# Substitutions in a minibinder against a CENP-V/GFA domain-containing protein

The target was a bacterial CENP-V/GFA domain-containing protein.

Target sequence: MEIQCECGKFRARLKAFPNNTPGRLVCYCDDCQSYLRYIKREDLLDANGGTEVIPAYPADVEIINGQEHLKCTRLAPNGMFRFSTSCCNTPVANTRPNTPWIGFLSCVYTARDSNTLDQELGPVRSRIMGHYAKGTPPAGTPAKFNMKAFVTVLPFILKGKLLKKVKPSPFFAENGVTPIVPPYVLSEAER

Starting binder sequence: MIEEMKKHFTDDQTELIVDVFYEAYLEFAGVDEDDEEDYQEMLQIVLEFFLEVGDVDEFVERVLN

Predicted starting complex, target first:
């Protein structure tokens, strides 16, 4: 499966898709909303302020083209590494070093074919952090977390750790901790 | 919460559960800064899950197979 930024200059391959993913996940948290607001892509939030991610294992991902267009943002000094493109301002992925999780935003799956996620993965599997949602999020969305959210992602993370899917990561150097582009850490005013 | 988990699980099971849950929380929520109350609330959910499962090692093997 190939994913891309909106203009197509950044491209990556997911070697196992639609396998090796917990599926479609939505977070309504204020950090996810703040990030998309900062990069001026609030158009990508859903009607309730949610961000949709479809995680993949780092070891299953290969950048094909356009690495030179990546930029990296952190909302706080110890925060996630949030990758986007300078060519078309597409939010691509949020991740951390040494984790079996690259949280790709849904827009990189739908850039080539708007039906890809519905056809390959079906409906959203889990929603969290409904406390921060705008308006009333879909029924069953917990204020923070619930058992459904946990059982949706636990097997994925456990399998990734046990089968050593954490490395190599396309977003970090061979040491596994240095991002491939220097991060910009937001000031409190910018958050 | 860690002390409550140790009443029901071995030290190795407790470490695995806490490590995997903590990563799931950080990644799914997309949070840049932890909140101790949120962390403790989520650990309660993890404890309830594994008490219902009853056998952590069997669960791990099912995930791998």
């Amino acid at each position: 499966m190939e994913i891309q930024c909106e203009c197509g200059k950044f491209r990556a391959r997911l070697k196992a898709f639609p396998n090796n993913t917990p599926g479609r996940l939505v977070c309504y948290c204020d950090d996810c909303q703040s990030y998309l607001r900062y990069i001026k892509r609030e158009d990508l939030l859903d009607a309730n302020g949610g961000t949709e991610v479809i995680p993949a294992y780092p070891a299953d991902v290969e950048i094909i083209n356009g690495q030179e267009h990546l930029k990296c943002t952190r909302l706080a000094p110890n925060g996630m590494f949030r990758f986007s493109t300078s060519c078309c301002n597409t939010p691509v992925a949020n991740t951390r070093p040494n984790t079996p999780w690259i949280g790709f935003l849904s827009c990189v799956y739908t850039a080539r074919d708007s039906n890809t996620l519905d056809q390959e993965l079906g409906p959203v599997r889990s929603r969290i952090m409904g406390h921060y949602a705008k308006g009333t999020p879909p029924a069953g969305t917990p204020a923070k977390f619930n058992m459904k959210a946990f059982v949706t992602v636990l097997p994925f993370i456990l399998k990734g750790k046990l089968l050593k899917k954490v490395k190599p990561s396309p977003f970090f150097a061979e040491n596994g901790v240095t991002p491939i582009v220097p991060p910009y850490v937001l000031s409190e005013a910018e958050r | 919460m860690i002390e409550e988990m140790k009443k029901h699980f071995t030290d190795d099971q407790t470490e695995l559960i806490v490590d995997v849950f903590y990563e799931a929380y950080l990644e799914f929520a997309g949070v840049d800064e932890d909140d101790e109350e949120d962390y403790q609330e989520m650990l309660q959910i993890v404890l309830e899950f594994f008490l219902e499962v009853g056998d952590v090692d069997e669960f791990v093997e099912r995930v791998l197979n």

All structures and binding effects described here were inferred by computation, not observed in experiments.

1. The first candidate changed glutamate 23 to leucine in the binder's second helix. The glutamate had rested against target Ile157 and formed a salt bridge with target Lys161. With this substitution, the starting design was predicted to be outperformed. Leu23 gave up the salt bridge but touched both Ile157 and Pro100 of the target, suggesting that a nonpolar side chain suited this spot. The candidate became the reference, the design to build on and compare against.

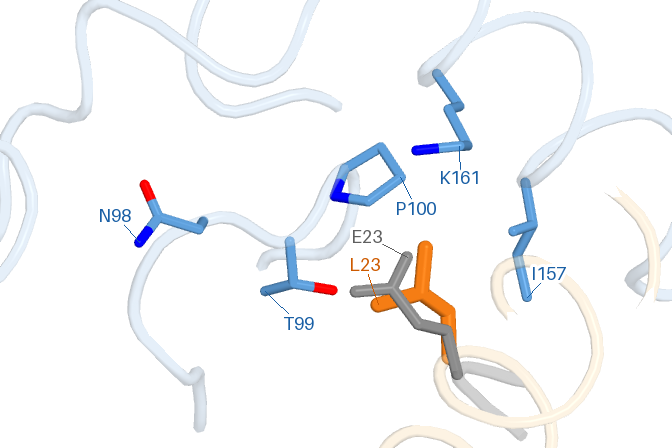
Glutamate 23 to leucine, with the old side chain in gray, the new one in orange, and target residues including Pro100, Ile157 and Lys161 in blue. Only one of the repeated predictions is pictured each time, with dashes for its possible hydrogen bonds; some don't hold up in repeat predictions, and the text doesn't count them.

2. Leucine 64 to tyrosine altered a fourth-helix residue that lay against target Lys159, Leu162 and Leu163. Carrying it, the binder was impaired in predicted binding relative to the reference. The tyrosine kept both leucine contacts but lost the lysine, perhaps because its rigid ring fitted less neatly.

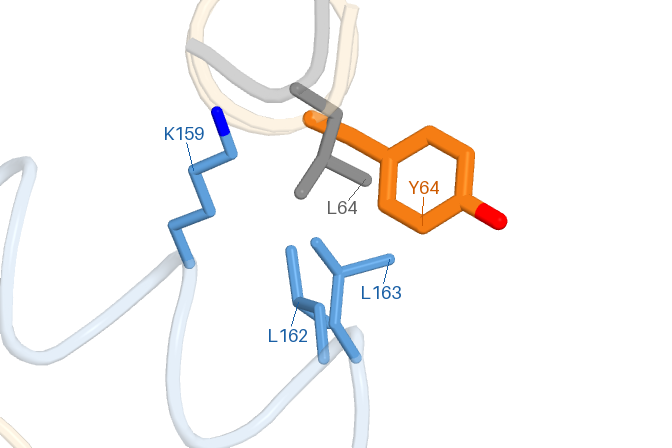
Leucine 64 to tyrosine, beside target Lys159, Leu162 and Leu163.

3. This candidate combined leucine 26 to valine in helix 2, alanine 29 to leucine in the following loop, and aspartate 38 to proline in helix 3. The first two residues had only grazed the target, while Asp38 formed a salt bridge with target Lys144. The computed outcome was a large loss of binding, with no reliable placement on the target. Proline removed a charge and may have disturbed the helix, but no single substitution could be blamed.

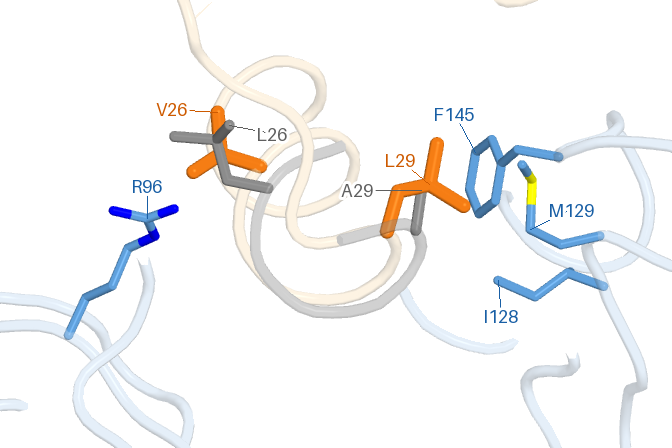
Leucine 26 to valine and alanine 29 to leucine, with target Arg96, Ile128, Met129 and Phe145.

4. Glutamate 27 to lysine reversed a charge in helix 2. The glutamate had touched target Trp101, hydrogen-bonded to target Thr99 and paired with target Arg96. In brief, the prediction was much worse. No dependable complex emerged, plausibly because the lysine brought a positive charge close to the arginine.

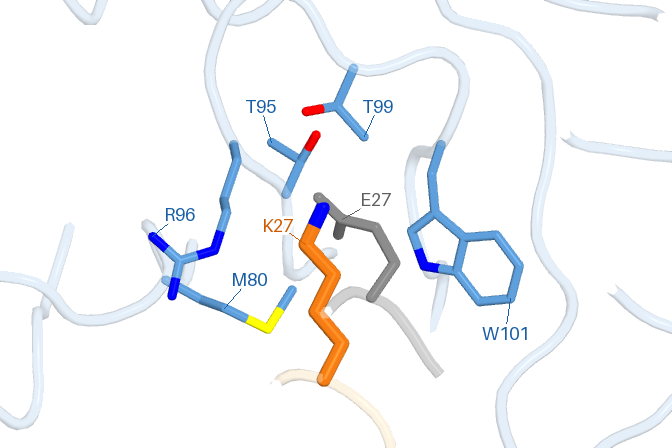
Glutamate 27 to lysine, near target Arg96, Thr99 and Trp101.

5. Phenylalanine 49 to alanine shortened a helix 3 side chain that sat against target Met147, Phe150, Val151 and Leu154. Under this substitution, predicted affinity fell sharply, and the binder's position became uncertain. A methyl group probably could not cover the hydrophobic stretch of target helix that the ring had occupied.

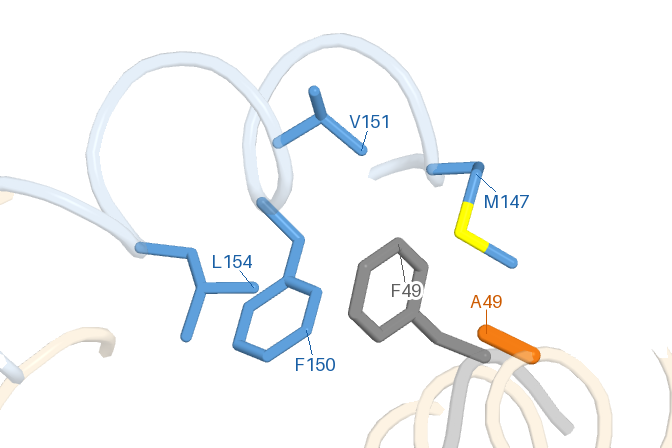
Phenylalanine 49 to alanine, with target Met147, Phe150, Val151 and Leu154.

6. Phenylalanine 28 to leucine, at the end of helix 2, came with two loop substitutions, alanine 29 to glycine and aspartate 35 to asparagine. Phe28 had nestled among target residues including Leu25, Trp101, Ile128, Ala149 and Val153; binder Ala29 made only glancing contact and Asp35 nothing steady. The modelled effect was about neutral for binding, so the reference stayed. The binder shifted, and Leu28 held on to target Ile128, Phe145, Ala149 and Val153 while reaching Phe150. A smaller hydrophobic residue seemed adequate in this combination.

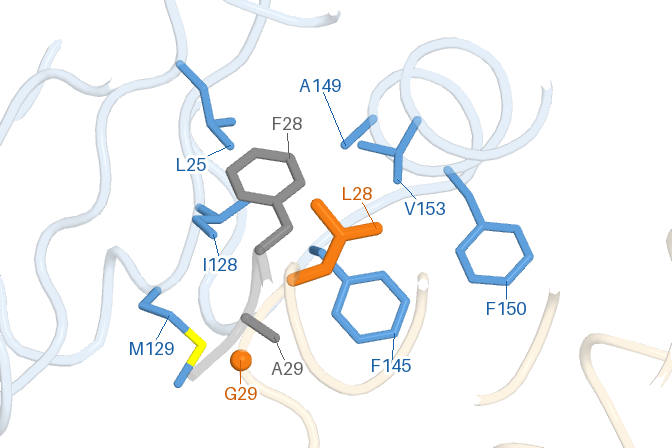
Phenylalanine 28 to leucine and alanine 29 to glycine, near target Ile128, Phe145, Ala149 and Val153.

7. Valine 46 to asparagine changed a helix 3 residue that touched target Phe150. Against this candidate, the reference was predicted to be by far the better binder. No convincing bound arrangement was found. The likely cost was burying a polar amide against an aromatic ring without good hydrogen-bond partners.

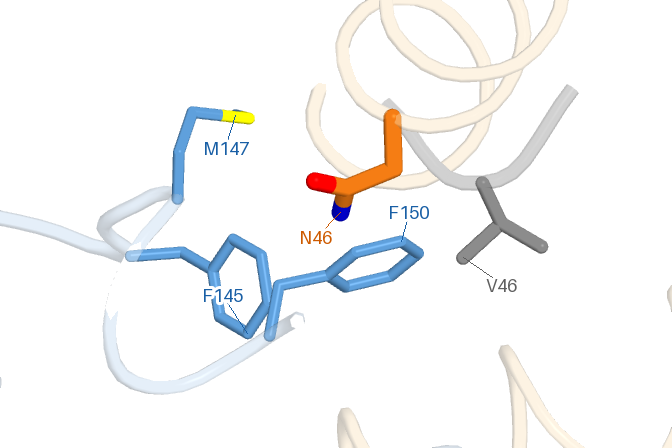
Valine 46 to asparagine, beside target Phe145, Met147 and Phe150.

8. Phenylalanine 28 to alanine returned to the ring lodged among target Trp101, Ile128, Val153 and their neighbours. With alanine there, the binder was expected to bind less well than the reference, and it could not be placed with confidence. Since leucine had been tolerated in candidate 6, the position appeared to need some hydrophobic bulk, though not necessarily a ring.

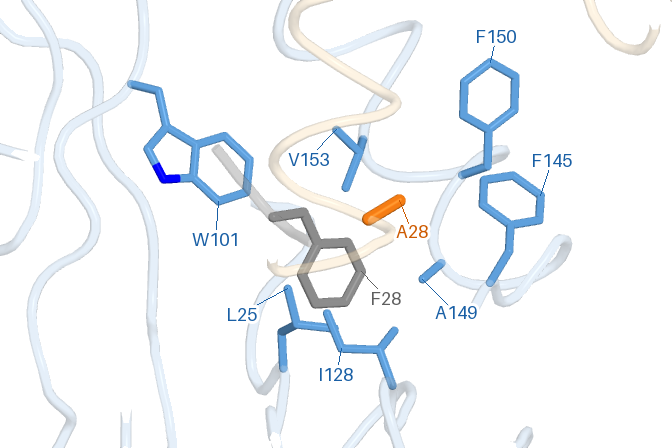
Phenylalanine 28 to alanine, among target Leu25, Trp101, Ile128 and Val153.

9. Leucine 23 to phenylalanine and leucine 26 to proline in helix 2 were joined by phenylalanine 50 to leucine in helix 3. On the target, the old residues had respectively touched Pro100 and Ile157, brushed Met80 and Arg96, and leaned on Phe150 and Leu154. The predicted result was a severe loss of binding, with no trustworthy pose. A proline inside a helix was a natural suspect, although its effect was not isolated.

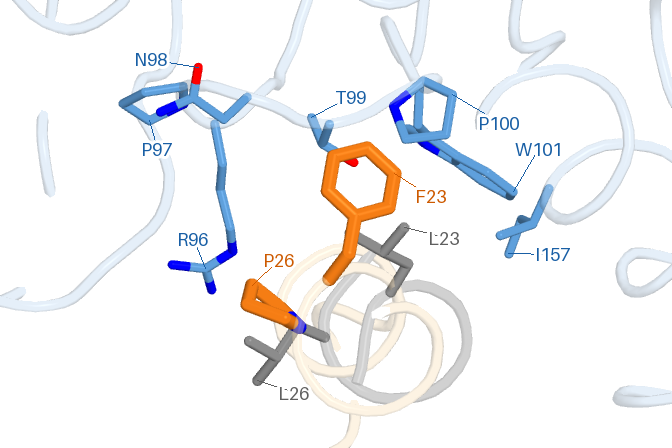
Leucine 23 to phenylalanine and leucine 26 to proline, with target Arg96, Pro100 and Ile157.

10. Valine 60 to tyrosine enlarged a helix 4 residue that only just reached target Leu158 and Leu162. In a word, the computed verdict was worse. The tyrosine did settle against target Leu158, so the contacts alone did not explain the decline.

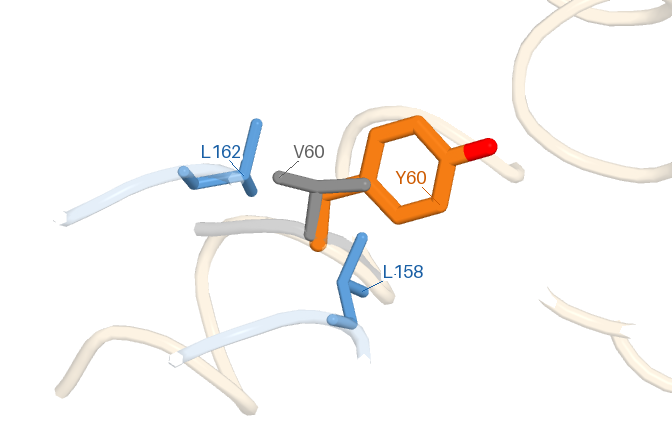
Valine 60 to tyrosine, beside target Leu158 and Leu162.

11. Aspartate 38 to phenylalanine replaced the helix 3 salt-bridge partner of target Lys144. Modelled affinity dropped steeply under this substitution, leaving no well-defined complex. Candidate 3 had also removed this aspartate, and both results were consistent with a need for negative charge beside the lysine.

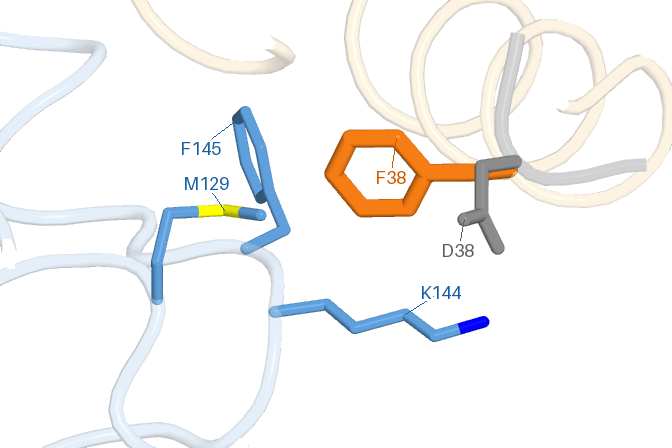
Aspartate 38 to phenylalanine, near target Met129, Lys144 and Phe145.

12. Helix 2 received leucine 16 to isoleucine, valine 20 to phenylalanine and leucine 23 to valine. The first two positions had contacted target Leu158, and the third target Pro100 and Ile157. The predicted effect was strongly unfavorable for binding, and the pose was unresolved. All three residues stayed hydrophobic, which pointed to size or shape as the problem without showing which substitution mattered.

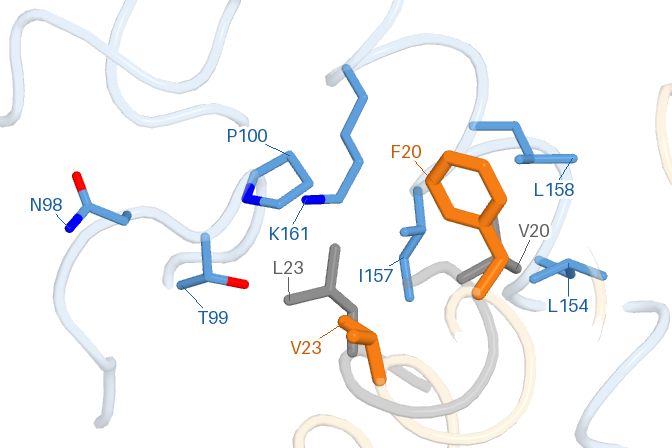
Valine 20 to phenylalanine and leucine 23 to valine, with target Pro100, Ile157 and Leu158.

13. Glutamate 27 to phenylalanine exchanged the helix 2 partner of target Arg96, Thr99 and Trp101 for an aromatic residue. With this change, the reference was predicted to be outperformed by a wide margin. Phe27 lost the salt bridge and hydrogen bond but fitted against target Leu25, Pro55, Trp101 and Val153, while binder Phe28 let go of the target's Leu25 and Trp101. Filling this hydrophobic pocket apparently outweighed the polar contacts, and the charged lysine of candidate 4 would have offered no such compensation. This became the reference.

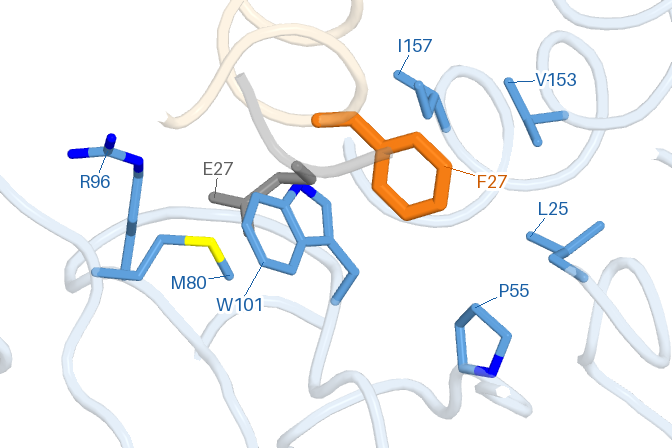
Glutamate 27 to phenylalanine, among target Leu25, Pro55, Arg96, Trp101 and Val153.

14. Phenylalanine 59 to tyrosine added a hydroxyl to a helix 4 ring that lay on target Leu154 and Leu158. Bearing it, the binder had weaker predicted binding than the new reference. Tyr59 kept only the Leu158 contact, and binder Val20 and Phe28 lost touch with target Phe150 and Phe145, respectively. The hydroxyl may have been hard to accommodate in such nonpolar surroundings.

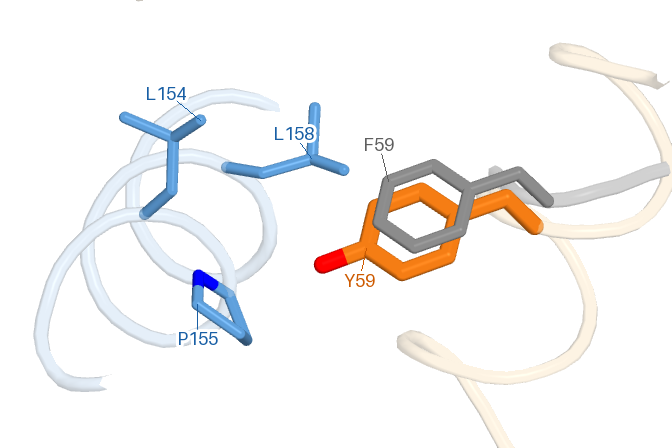
Phenylalanine 59 to tyrosine, beside target Leu154, Pro155 and Leu158.

15. This candidate joined alanine 24 to isoleucine and phenylalanine 28 to leucine in helix 2 with phenylalanine 49 to aspartate in helix 3. All three old residues had touched the hydrophobic surface around target Phe150. The outcome was a major loss of computed binding, with no credible placement. A charge at position 49 seemed the likeliest cause, given that site's sensitivity in candidate 5, but crowding at position 24 could have contributed.

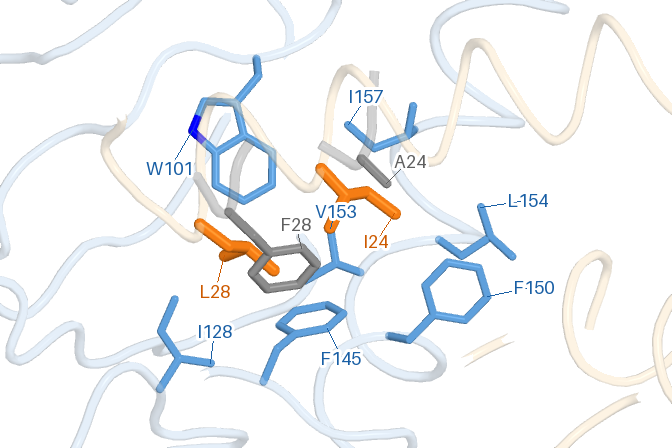
Alanine 24 to isoleucine and phenylalanine 28 to leucine, near target Ile128, Phe150 and Val153.

16. Valine 60 to glutamate revisited the helix 4 residue at the fringe of target Leu158 and Leu162. Expected affinity went down a long way, and the binder found no clear position. A charge near those leucines was probably costly. Together with the tyrosine result, this suggested a preference for a compact nonpolar residue, possibly for the binder's own fold.

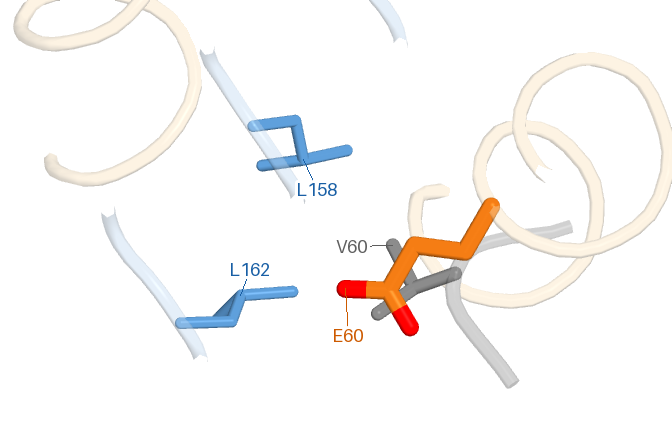
Valine 60 to glutamate, with target Leu158 and Leu162.

17. Phenylalanine 21 to alanine and phenylalanine 28 to leucine in helix 2 accompanied glutamate 33 to tyrosine in the loop. In the reference, Phe21 and Glu33 had no lasting target contact, while Phe28 touched target Ile128, Phe145, Ala149, Phe150 and Val153. The predicted effect was favorable for binding, and all three were kept. Tyr33 lay against target Asp31 and Ala76 and hydrogen-bonded to target Arg191. Leu28 lost both phenylalanine contacts, Ala21 made no steady contact, and binder Glu41 gained a salt bridge to target Lys144. The tyrosine's added reach was a plausible explanation, though it was never tested alone.

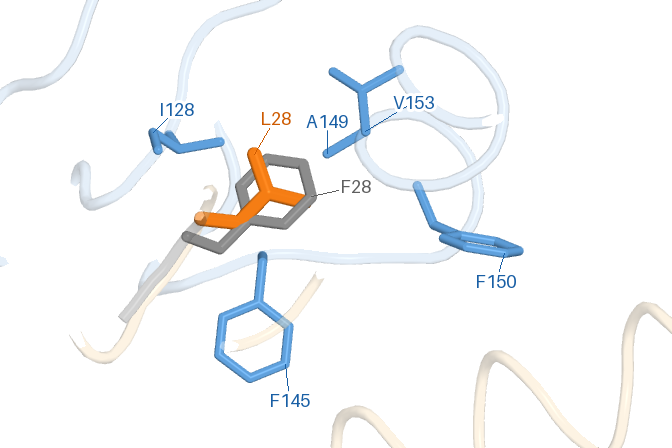
Phenylalanine 28 to leucine, among target Ile128, Phe145, Ala149, Phe150 and Val153.

Candidate 17 was the best design overall and was predicted to bind far better than the start. It carried phenylalanine 21 to alanine, glutamate 23 to leucine, glutamate 27 to phenylalanine, phenylalanine 28 to leucine and glutamate 33 to tyrosine.

Final binder sequence: MIEEMKKHFTDDQTELIVDVAYLAYLFLAGVDYDDEEDYQEMLQIVLEFFLEVGDVDEFVERVLN

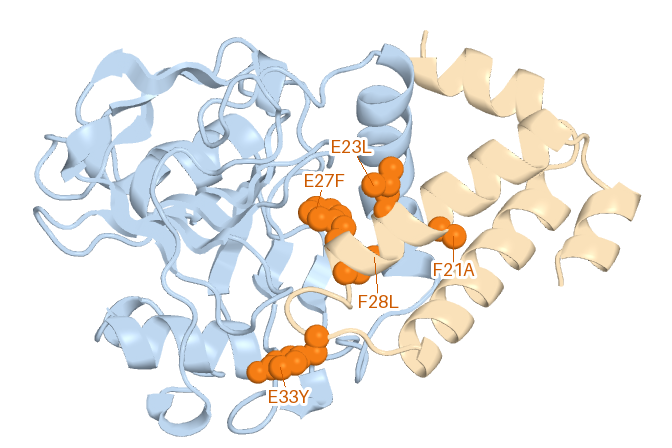
The final complex, with the target in pale blue, the binder in pale orange and the side chains that differ from the start as orange spheres.

The predictions favored a closely fitted hydrophobic face along the target's helical stretch from Met147 to Leu163. Binder Ile45, Val46 and Phe49 gathered around target Phe150, while binder Phe59, Val63 and Leu64 covered the surface farther along. In binder helix 2, the preferred residues were leucine at 23, phenylalanine at 27 for the pocket beside target Trp101, and a hydrophobic side chain larger than alanine at 28.

Polar contacts bordered this core. Binder Asp38 and Glu41 paired with target Lys144, Asp19 with target Lys161, and Asp32 with target Arg82, although only Asp38 among these was varied. Binder Tyr33 extended the interface to target Arg191 as part of a favorable combination.

The predictions disfavored polar or charged replacements at binder positions 46, 59 and 60, lysine at 27, tyrosine at 64, and the loss of Phe49 or Asp38. Both candidates with a helical proline also fared poorly, though each carried other changes. Trading a salt bridge for a hydrophobic side chain was favored only where a nonpolar patch lay within reach, as at positions 23 and 27.